# Side-chain changes in an antibody Fv against a Paenibacillus HPr domain-containing protein

Target, an HPr domain-containing protein from Paenibacillus: MKKTFIVKNTDGLHYRPASLIVEIAQQAPCSLKLIKEGKTANPASMMSILKLGVKYGEAITIETEGDHAESILDAIGRIIETNEE

Starting Fv, numbered sequentially along each chain: VH: QVQLQESGPGLVKPSETLSLTCTVSGGFDLLVSWSWIRQPPGKGLEWIGYIRLFGRINYNPSLKSRVTISVDTAKNQFSLNLNSVTAADTAVYYCARKFLFRGKDNSAQYWKLVWGQGTPVTVSS VL: DIVMTQSPLSLPVTPGEPASMSCRSSQSLVDIDGDSELDWYLQKPGQSPQLLIYLASNRLSGVSDRFSGSGSGTNFTLKISRVEAEDVGVYYCMQDLEDPITFGPGTKVDIK

Structure prediction before any mutation:
């Protein structure tokens, strides 16, 4: 399953939203990838997410497969689309 | 709107396990800490722990050896088990919910603790 | 664990008069964004706690402007400009910077 989201956090995927993504990815019963402009990140690695350098207004694609794949994709999409300050 | 309702026995014997359930109207959210908090009679509030679905479980270190929090998504419930209770565990037990986000708008109200009504539990012979 | 203390523990008040109470933390509550992770709750008799102030000074929508919070770091104050009978209860400060979440012992506000 695959969906593209627009980053709406004004600080991008900074350490706080990235840490939430890492927490979910480490416990997820499904496979999970973050993709920006052909670059794939391991969502269970803080460094991998931060290296994507995703900023406000940029597109990021989430890909999930397996158990609870849809609900996990949607949760991570909400992290990306939520303006947190 | 999410609503939380505690249920379980009001009386538990010493050395037994206290078991409580919180029913969540509106279903579970992956981006929420599902929490238990207690208040002994005439005393302050004590955080027990939380669970995040597909995420962290965290307990108050003072209770960690005796406490388990679990989720049943099919029943829209999360539960507290506290082993080996004593009179010191007599309290009102609250379930509570906290979103993991801080927003700048009115949605910020939803990530702060939303409390159930509380259920009194007495530990006595 | 971050230890929270409050003073006074008991605060008898006369309606119409101001009230002030303090909360202190054993370590700084400033988060990475520069906000102090200190919330104030009121527990009215027979009720669950309700949020009044978040991040030290932000009044929750719907809370009377008679309530104001101030302070940062380790030292915080809640003020009521004119106490009303509905303000009776126990006021708790709570830190949400680190697990375990910890509460102060409460300030009981009661009518003289």
């Amino acid at each position: 399953m695959k969906k593209t989201f627009i980053v709406k956090n004004t600080d991008g995927l900074h350490y706080r939203p990235a840490s939430l993504i890492v927490e979910i990815a480490q416990q997820a019963p499904c496979s999970l990838k973050l993709i920006k402009e052909g670059k794939t990140a391991n969502p269970a690695s803080m460094m991998s997410i931060l290296k994507l350098g995703v900023k406000y207004g940029e597109a990021i694609t989430i890909e999930t497969e397996g158990d609870h794949a849809e609900s996990i994709l949607d949760a991570i999409g909400r992290i990306i689309e939520t303006n947190e300050e | 709107q999410v609503q939380l309702q505690e249920s379980g026995p009001g009386l538990v014997k010493p050395s037994e396990t206290l078991s409580l359930t919180c029913t969540v109207s509106g279903g579970f959210d992956l981006l929420v800490s599902w929490s238990w908090i207690r208040q002994p009679p005439g005393k302050g509030l004590e955080w027990i722990g939380y669970i995040r679905l597909f995420g962290r479980i965290n307990y108050n270190p003072s209770l960690k050896s005796r406490v388990t929090i679990s989720v049943d998504t099919a029943k829209n419930q999360f539960s507290l088990n506290l082993n080996s209770v004593t009179a010191a565990d007599t309290a009102v037990y609250y379930c509570a919910r906290k979103f993991l986000f801080r927003g700048k708008d009115n949605s910020a109200q939803y990530w702060k603790l939303v409390w159930g009504q509380g259920t009194p539990v007495t530990v006595s012979s | 664990d971050i230890v929270m203390t409050q003073s006074p523990l008991s605060l008898p008040v006369t309606p119409g008069e101001p009230a002030s109470m303090s909360c202190r933390s054993s370590q700084s509550l400033v988060d990475i964004d520069g906000d102090s992770e200190l919330d104030w709750y009121l527990q009215k008799p027979g009720q669950s706690p309700q949020l009044l102030i978040y991040l030290a000074s932000n009044r929750l929508s719907g809370v009377s402007d008679r309530f104001s919070g101030s302070g940062s770091g380790t030292n915080f104050t809640l003020k009521i400009s004119r106490v009303e009978a509905e303000d009776v209860g126990v006021y708790y400060c709570m830190q949400d910077l680190e697990d375990p979440i910890t509460f102060g012992p409460g300030t009981k506000v009661d009518i003289k």

Every structure described here, and every gain, loss or tie in binding, was computed rather than measured.

## Heavy-chain L30I

With L30I, predicted binding improved. In CDR-H1, Leu30 had rested against the target's Ser71, Ile72 and Ala75. Isoleucine kept those contacts and also reached the target's Ile24. Its branch lies nearer the backbone, which probably suited this largely nonpolar helical surface better. The mutant became the working design.

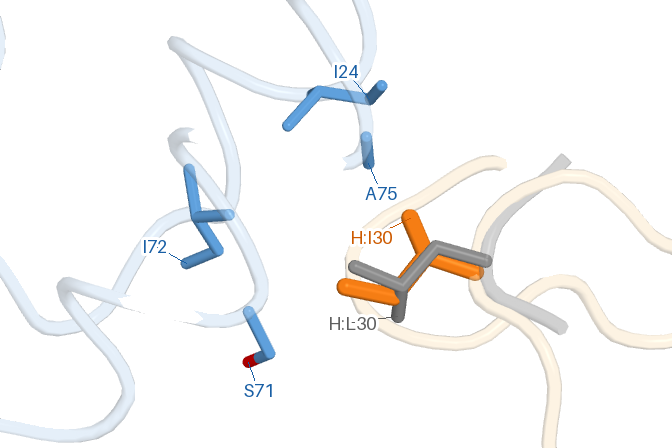
Heavy-chain L30I, with the old side chain in gray, the new one in orange, and target Ile24, Ser71, Ile72 and Ala75 in blue. Here and below, any dashes link polar atoms that lie close in one sampled model; the text goes by what most predictions agree on, which may be fewer bonds.

## Heavy-chain I30K

The binder was altered by I30K, and its predicted grip loosened greatly. No reliable pose emerged, so the lysine's contacts were unknown. A charged amine would plausibly be costly on the nonpolar patch that isoleucine had covered. Ile30 stayed.

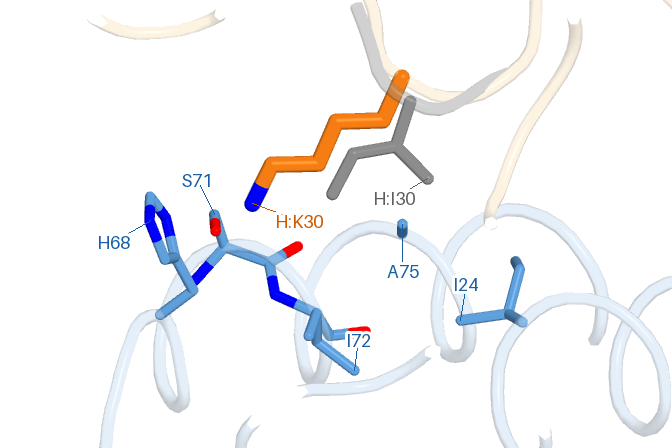
Heavy-chain I30K, with the mutant laid onto the earlier pose beside target Ile24, His68, Ser71, Ile72 and Ala75.

## Heavy-chain R52H

The binder bearing R52H was predicted to engage the target far less tightly than the working design. In CDR-H2, Arg52 had lain against the target's Glu23 and formed a salt bridge with it. The mutant could not be placed with confidence, but histidine, shorter and mostly uncharged, would be unlikely to preserve that pairing. Arginine was retained.

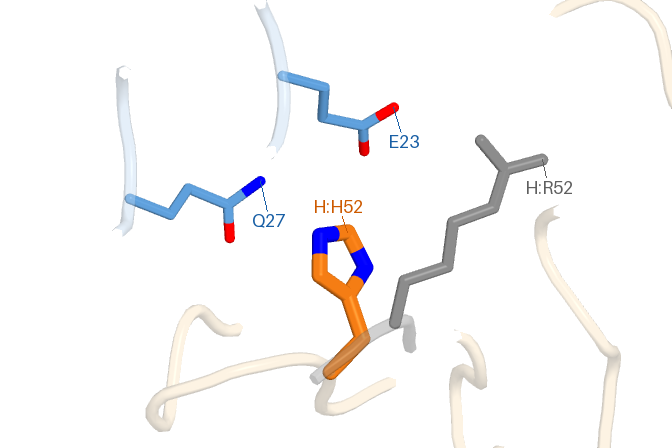
Heavy-chain R52H near target Glu23 and Gln27.

## Heavy-chain L31V

With L31V included, the binder was expected to fall far short of the working design. Leu31 of CDR-H1 had nestled against Ala75, Arg78 and Ile79 along a target helix. Valine gave no dependable pose. Though still hydrophobic, it may have been too short to fill the site, and it was dropped.

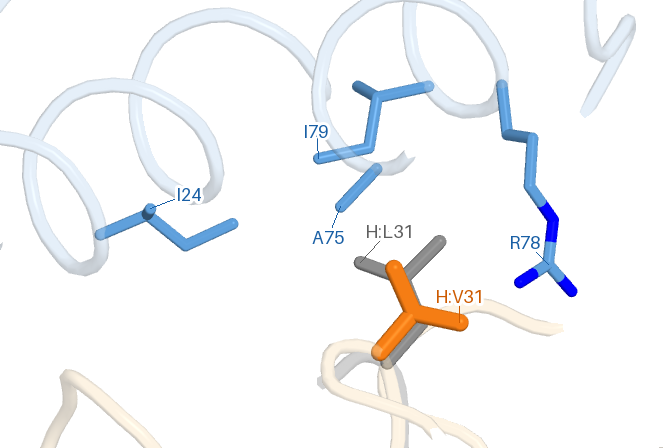
Heavy-chain L31V among target Ile24, Ala75, Arg78 and Ile79.

## Heavy-chain L31T

With L31T, computed binding weakened sharply, and the binding mode was again uncertain. Threonine resembles valine in shape and carries a hydroxyl, so it presumably offered neither leucine's reach nor its nonpolar surface. Leu31 remained.

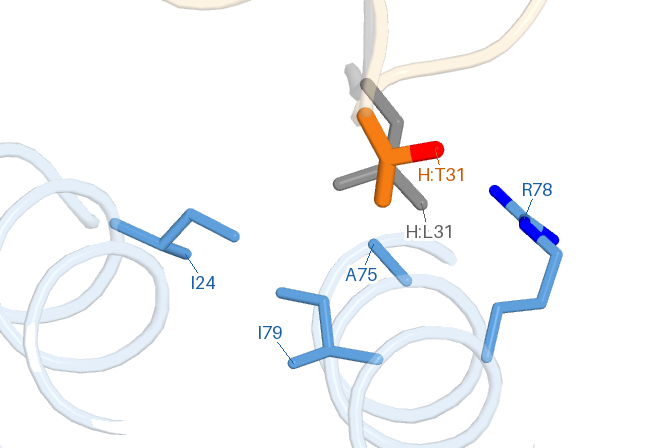
Heavy-chain L31T with target Ile24, Ala75, Arg78 and Ile79.

## Heavy-chain G55K

The change G55K left the modelled grip much looser. Gly55 of CDR-H2 had only grazed the target's Glu23 and Gln27, and lysine found no lasting partner.

The surrounding contacts shifted. Heavy-chain Leu53 met the target's Glu23, and Phe54 met its Gln27 and Ala28. However, heavy-chain Ile30 lost the target's Ile24 and Ser71, and Arg56 lost its backbone hydrogen bond to Glu23. Glycine may have permitted a loop shape that lysine disturbed, and it was kept.

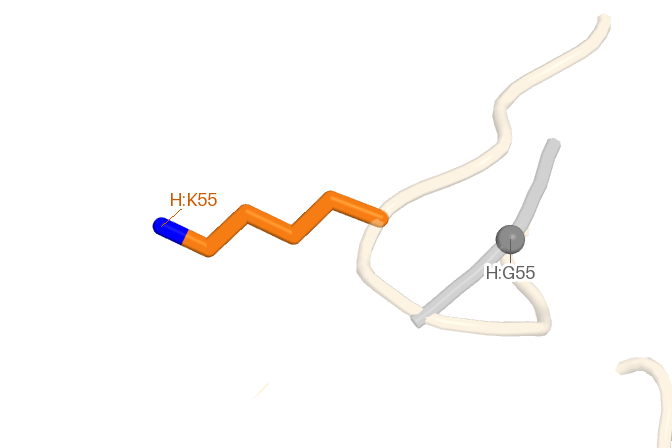
Heavy-chain G55K, with the old binder laid onto the new pose and no target residue close enough to draw.

## Heavy-chain F101Y

The mutant bearing F101Y was predicted to bind about as tightly as the working design. In CDR-H3, Phe101 had contacted the target's Leu20, Thr82 and Glu84. Tyrosine kept Thr82 and hydrogen-bonded to the target's Arg78.

Elsewhere, light-chain Asp31 gained a salt bridge to the target's Arg16, while heavy-chain Lys104 stopped packing against its Glu85. The polar gains apparently balanced the lost packing, and the change was not adopted.

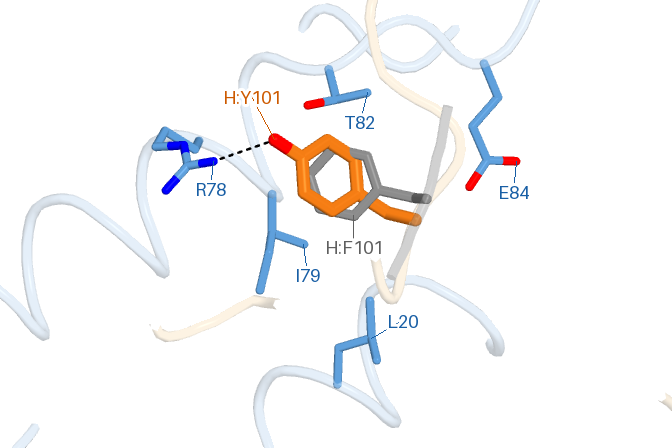
Heavy-chain F101Y with target Leu20, Arg78, Ile79, Thr82 and Glu84.

## Light-chain D33E

With D33E in place, the binder was expected to track the working design closely. Asp33 of CDR-L1 had formed a salt bridge with the target's Arg16, whereas the longer glutamate lay near the like charge of its Glu84. Heavy-chain Leu100 gained a backbone hydrogen bond to Arg16, and Lys104 lost its packing on the target's Glu85. The tie suggested that the salt bridge was replaceable. The working design was unchanged.

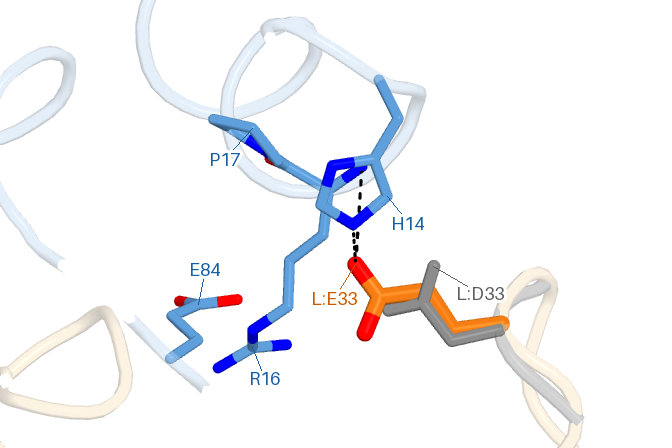
Light-chain D33E, with the old binder laid onto the new pose near target His14, Arg16, Pro17 and Glu84.

## Light-chain I32Q

With I32Q, predicted binding held steady. Ile32 of CDR-L1 had merely brushed the target's Arg16. Glutamine settled against its Tyr15, but light-chain Asp33 lost the salt bridge to Arg16. One contact seemed to have been traded for another, and the mutant was set aside.

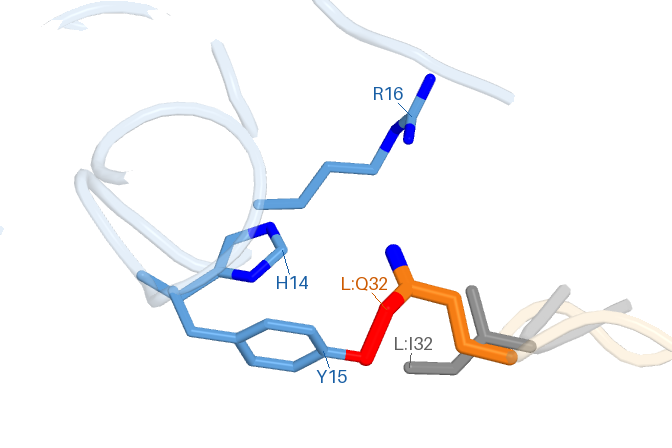
Light-chain I32Q beside target His14, Tyr15 and Arg16.

## Heavy-chain R102Y

The binder was altered by R102Y, and its computed grip stayed much as it was. Arg102 of CDR-H3 had skimmed the target's Thr82, Asn83 and Glu84, and tyrosine touched residues 83 to 85 just as lightly. Heavy-chain Phe54 picked up the target's Gln27. With so little contact, position 102 probably contributed little in this design. Arginine stayed.

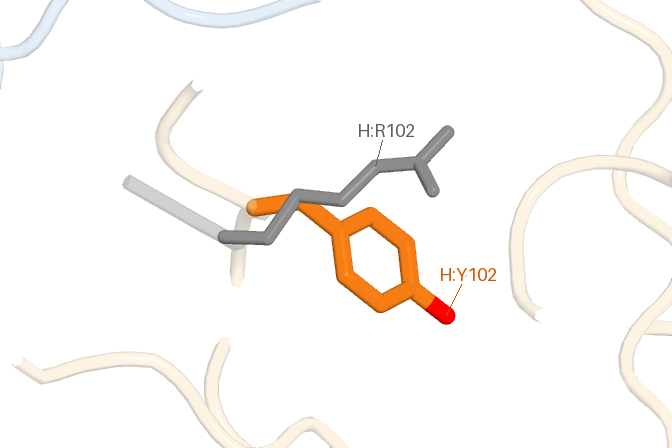
Heavy-chain R102Y, with no target residue near enough to be drawn.

## Heavy-chain L31D

The binder bearing L31D was predicted to engage the target much less tightly than the working design. Aspartate kept contact with the target's Ala75 and formed a salt bridge with Arg78, but gave up leucine's packing on Arg78 and Ile79. Heavy-chain Ile30 also lost the target's Ile24.

Heavy-chain Phe54 reached the target's Gln27, and Lys104 made a backbone-to-backbone hydrogen bond with its Asn83. These gains and the new charge pair apparently could not replace a well-fitted hydrophobic side chain, so Leu31 was retained.

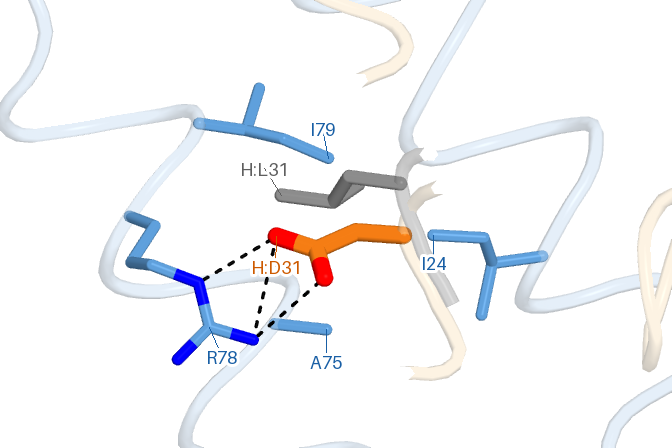
Heavy-chain L31D facing target Ile24, Ala75, Arg78 and Ile79.

## Light-chain D33Y

With D33Y included, the binder was expected to outbind the working design. The salt bridge to the target's Arg16 disappeared, but tyrosine lay against its His14, Glu84 and Glu85 and hydrogen-bonded to Glu84.

The heavy chain gained contacts too. Leu100 made a backbone hydrogen bond to the target's Arg16, and Arg102 hydrogen-bonded to Glu84 through both side chain and backbone. A neutral ring able to donate a hydrogen bond probably suited this acidic end of the target better than either carboxylate had. This mutant became the working design.

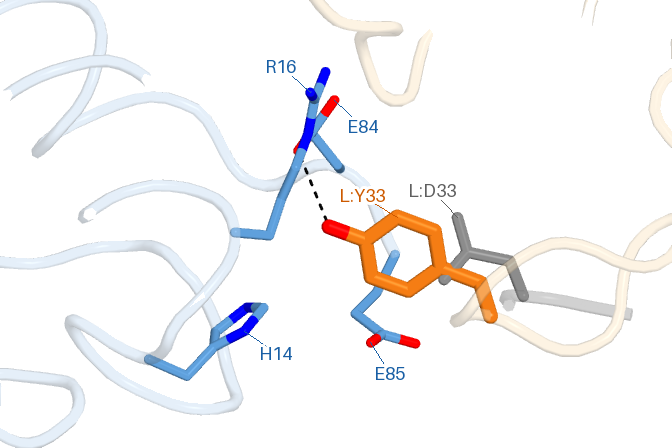
Light-chain D33Y with target His14, Arg16, Glu84 and Glu85.

## Heavy-chain R102K

With R102K, modelled binding weakened. Arg102 had by now been packed against the target's Glu84 and hydrogen-bonded to it, whereas lysine made only glancing contact. Heavy-chain Phe54 gained the target's Gln27.

Charge alone seemed insufficient, perhaps because lysine lacks arginine's broad hydrogen-bonding group. The earlier tolerance of tyrosine here had come before these bonds formed. Arg102 was kept.

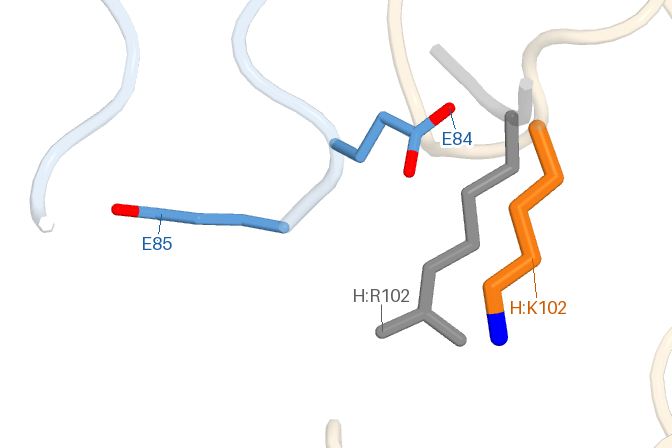
Heavy-chain R102K near target Glu84 and Glu85.

## Heavy-chain S107Q

The change S107Q loosened the predicted grip. Neither serine nor glutamine at this CDR-H3 position held a persistent contact with the target, so the contacts did not explain the loss. Serine remained.

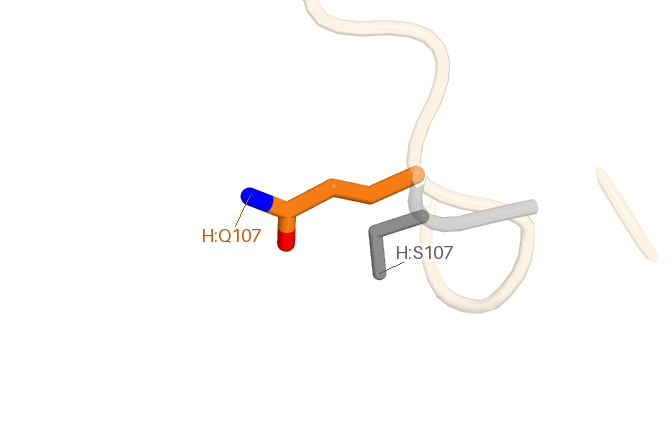
Heavy-chain S107Q, with no target residue within drawing range.

## Heavy-chain F101G

The mutant bearing F101G was predicted to bind far less tightly than the working design. Phe101 had spanned the target's Leu20, Arg78, Ile79, Thr82 and Glu84, and glycine held none of them.

Light-chain Tyr33 lost its hydrogen bond to the target's Glu84, as did the backbone of heavy-chain Arg102. Tyr33 took over from light-chain Ile32 in packing on the target's Arg16. The ring at position 101 probably both covered the surface and steadied its neighbours, and it was retained.

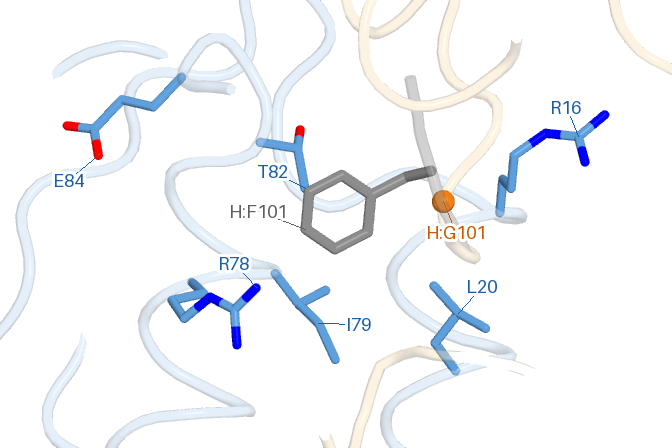
Heavy-chain F101G with target Arg16, Leu20, Arg78, Ile79, Thr82 and Glu84.

## Heavy-chain L31M

With L31M in place, the binder was expected to trail the working design by a wide margin. No trustworthy pose was found. Methionine is hydrophobic and similar in volume to leucine, but unbranched and more flexible, which suggested that shape mattered against the target's Ala75, Arg78 and Ile79. Leucine stayed.

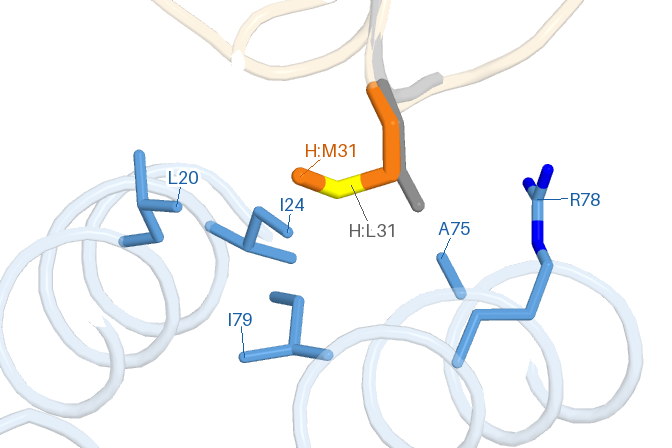
Heavy-chain L31M among target Leu20, Ile24, Ala75, Arg78 and Ile79.

## Heavy-chain L31Y

With L31Y, predicted binding dropped steeply, and the mutant's placement was unresolved. Its ring may have been too bulky for leucine's site on the target helix. The change was discarded.

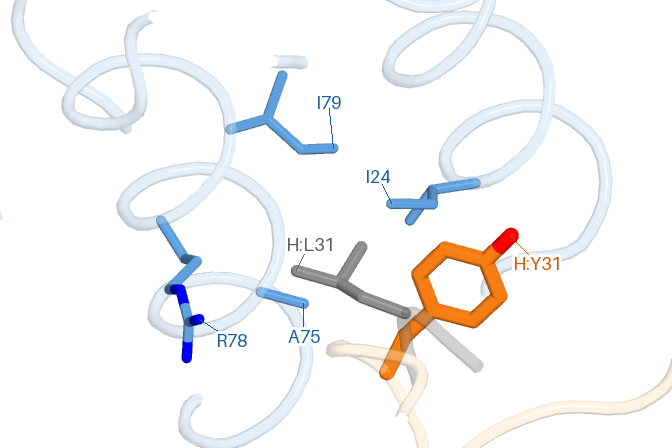
Heavy-chain L31Y with target Ile24, Ala75, Arg78 and Ile79.

## The final design

The best design carried heavy-chain L30I and light-chain D33Y. It was predicted to bind far better than the starting Fv, and its interface was modelled with confidence.

Final sequence: VH: QVQLQESGPGLVKPSETLSLTCTVSGGFDILVSWSWIRQPPGKGLEWIGYIRLFGRINYNPSLKSRVTISVDTAKNQFSLNLNSVTAADTAVYYCARKFLFRGKDNSAQYWKLVWGQGTPVTVSS VL: DIVMTQSPLSLPVTPGEPASMSCRSSQSLVDIYGDSELDWYLQKPGQSPQLLIYLASNRLSGVSDRFSGSGSGTNFTLKISRVEAEDVGVYYCMQDLEDPITFGPGTKVDIK

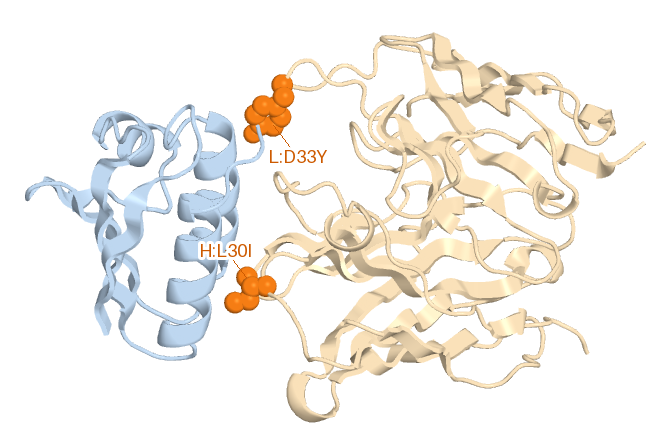
The whole final complex, with the target in pale blue, the binder in pale orange, and the side chains that differ from the start as orange spheres.

## What this target wants from a binder

The predictions favored closely fitted hydrophobic side chains against the target's helices. Heavy-chain Ile30 covered the target's Ile24, Ser71, Ile72 and Ala75, and Leu31 covered its Ala75, Arg78 and Ile79. Heavy-chain position 101 called for an aromatic ring, with phenylalanine lying across the target's Leu20, Ile79 and Thr82.

Around this core, they favored arginine at heavy-chain 52 to pair with the target's Glu23. At the target's Glu84, they favored light-chain Tyr33 supported by heavy-chain Arg102. Three other heavy-chain residues made contacts but were never varied: Asp29 paired with the target's Arg78, Arg56 paired with its Glu23, and Phe54 rested on its Pro29, His68 and Ile72.

In the heavy chain, the predictions argued against lysine at 30, histidine at 52, glycine at 101, lysine at 102 and every replacement tried for Leu31, even one that made a salt bridge. They also favored keeping Gly55 and Ser107, although these made little or no contact with the target.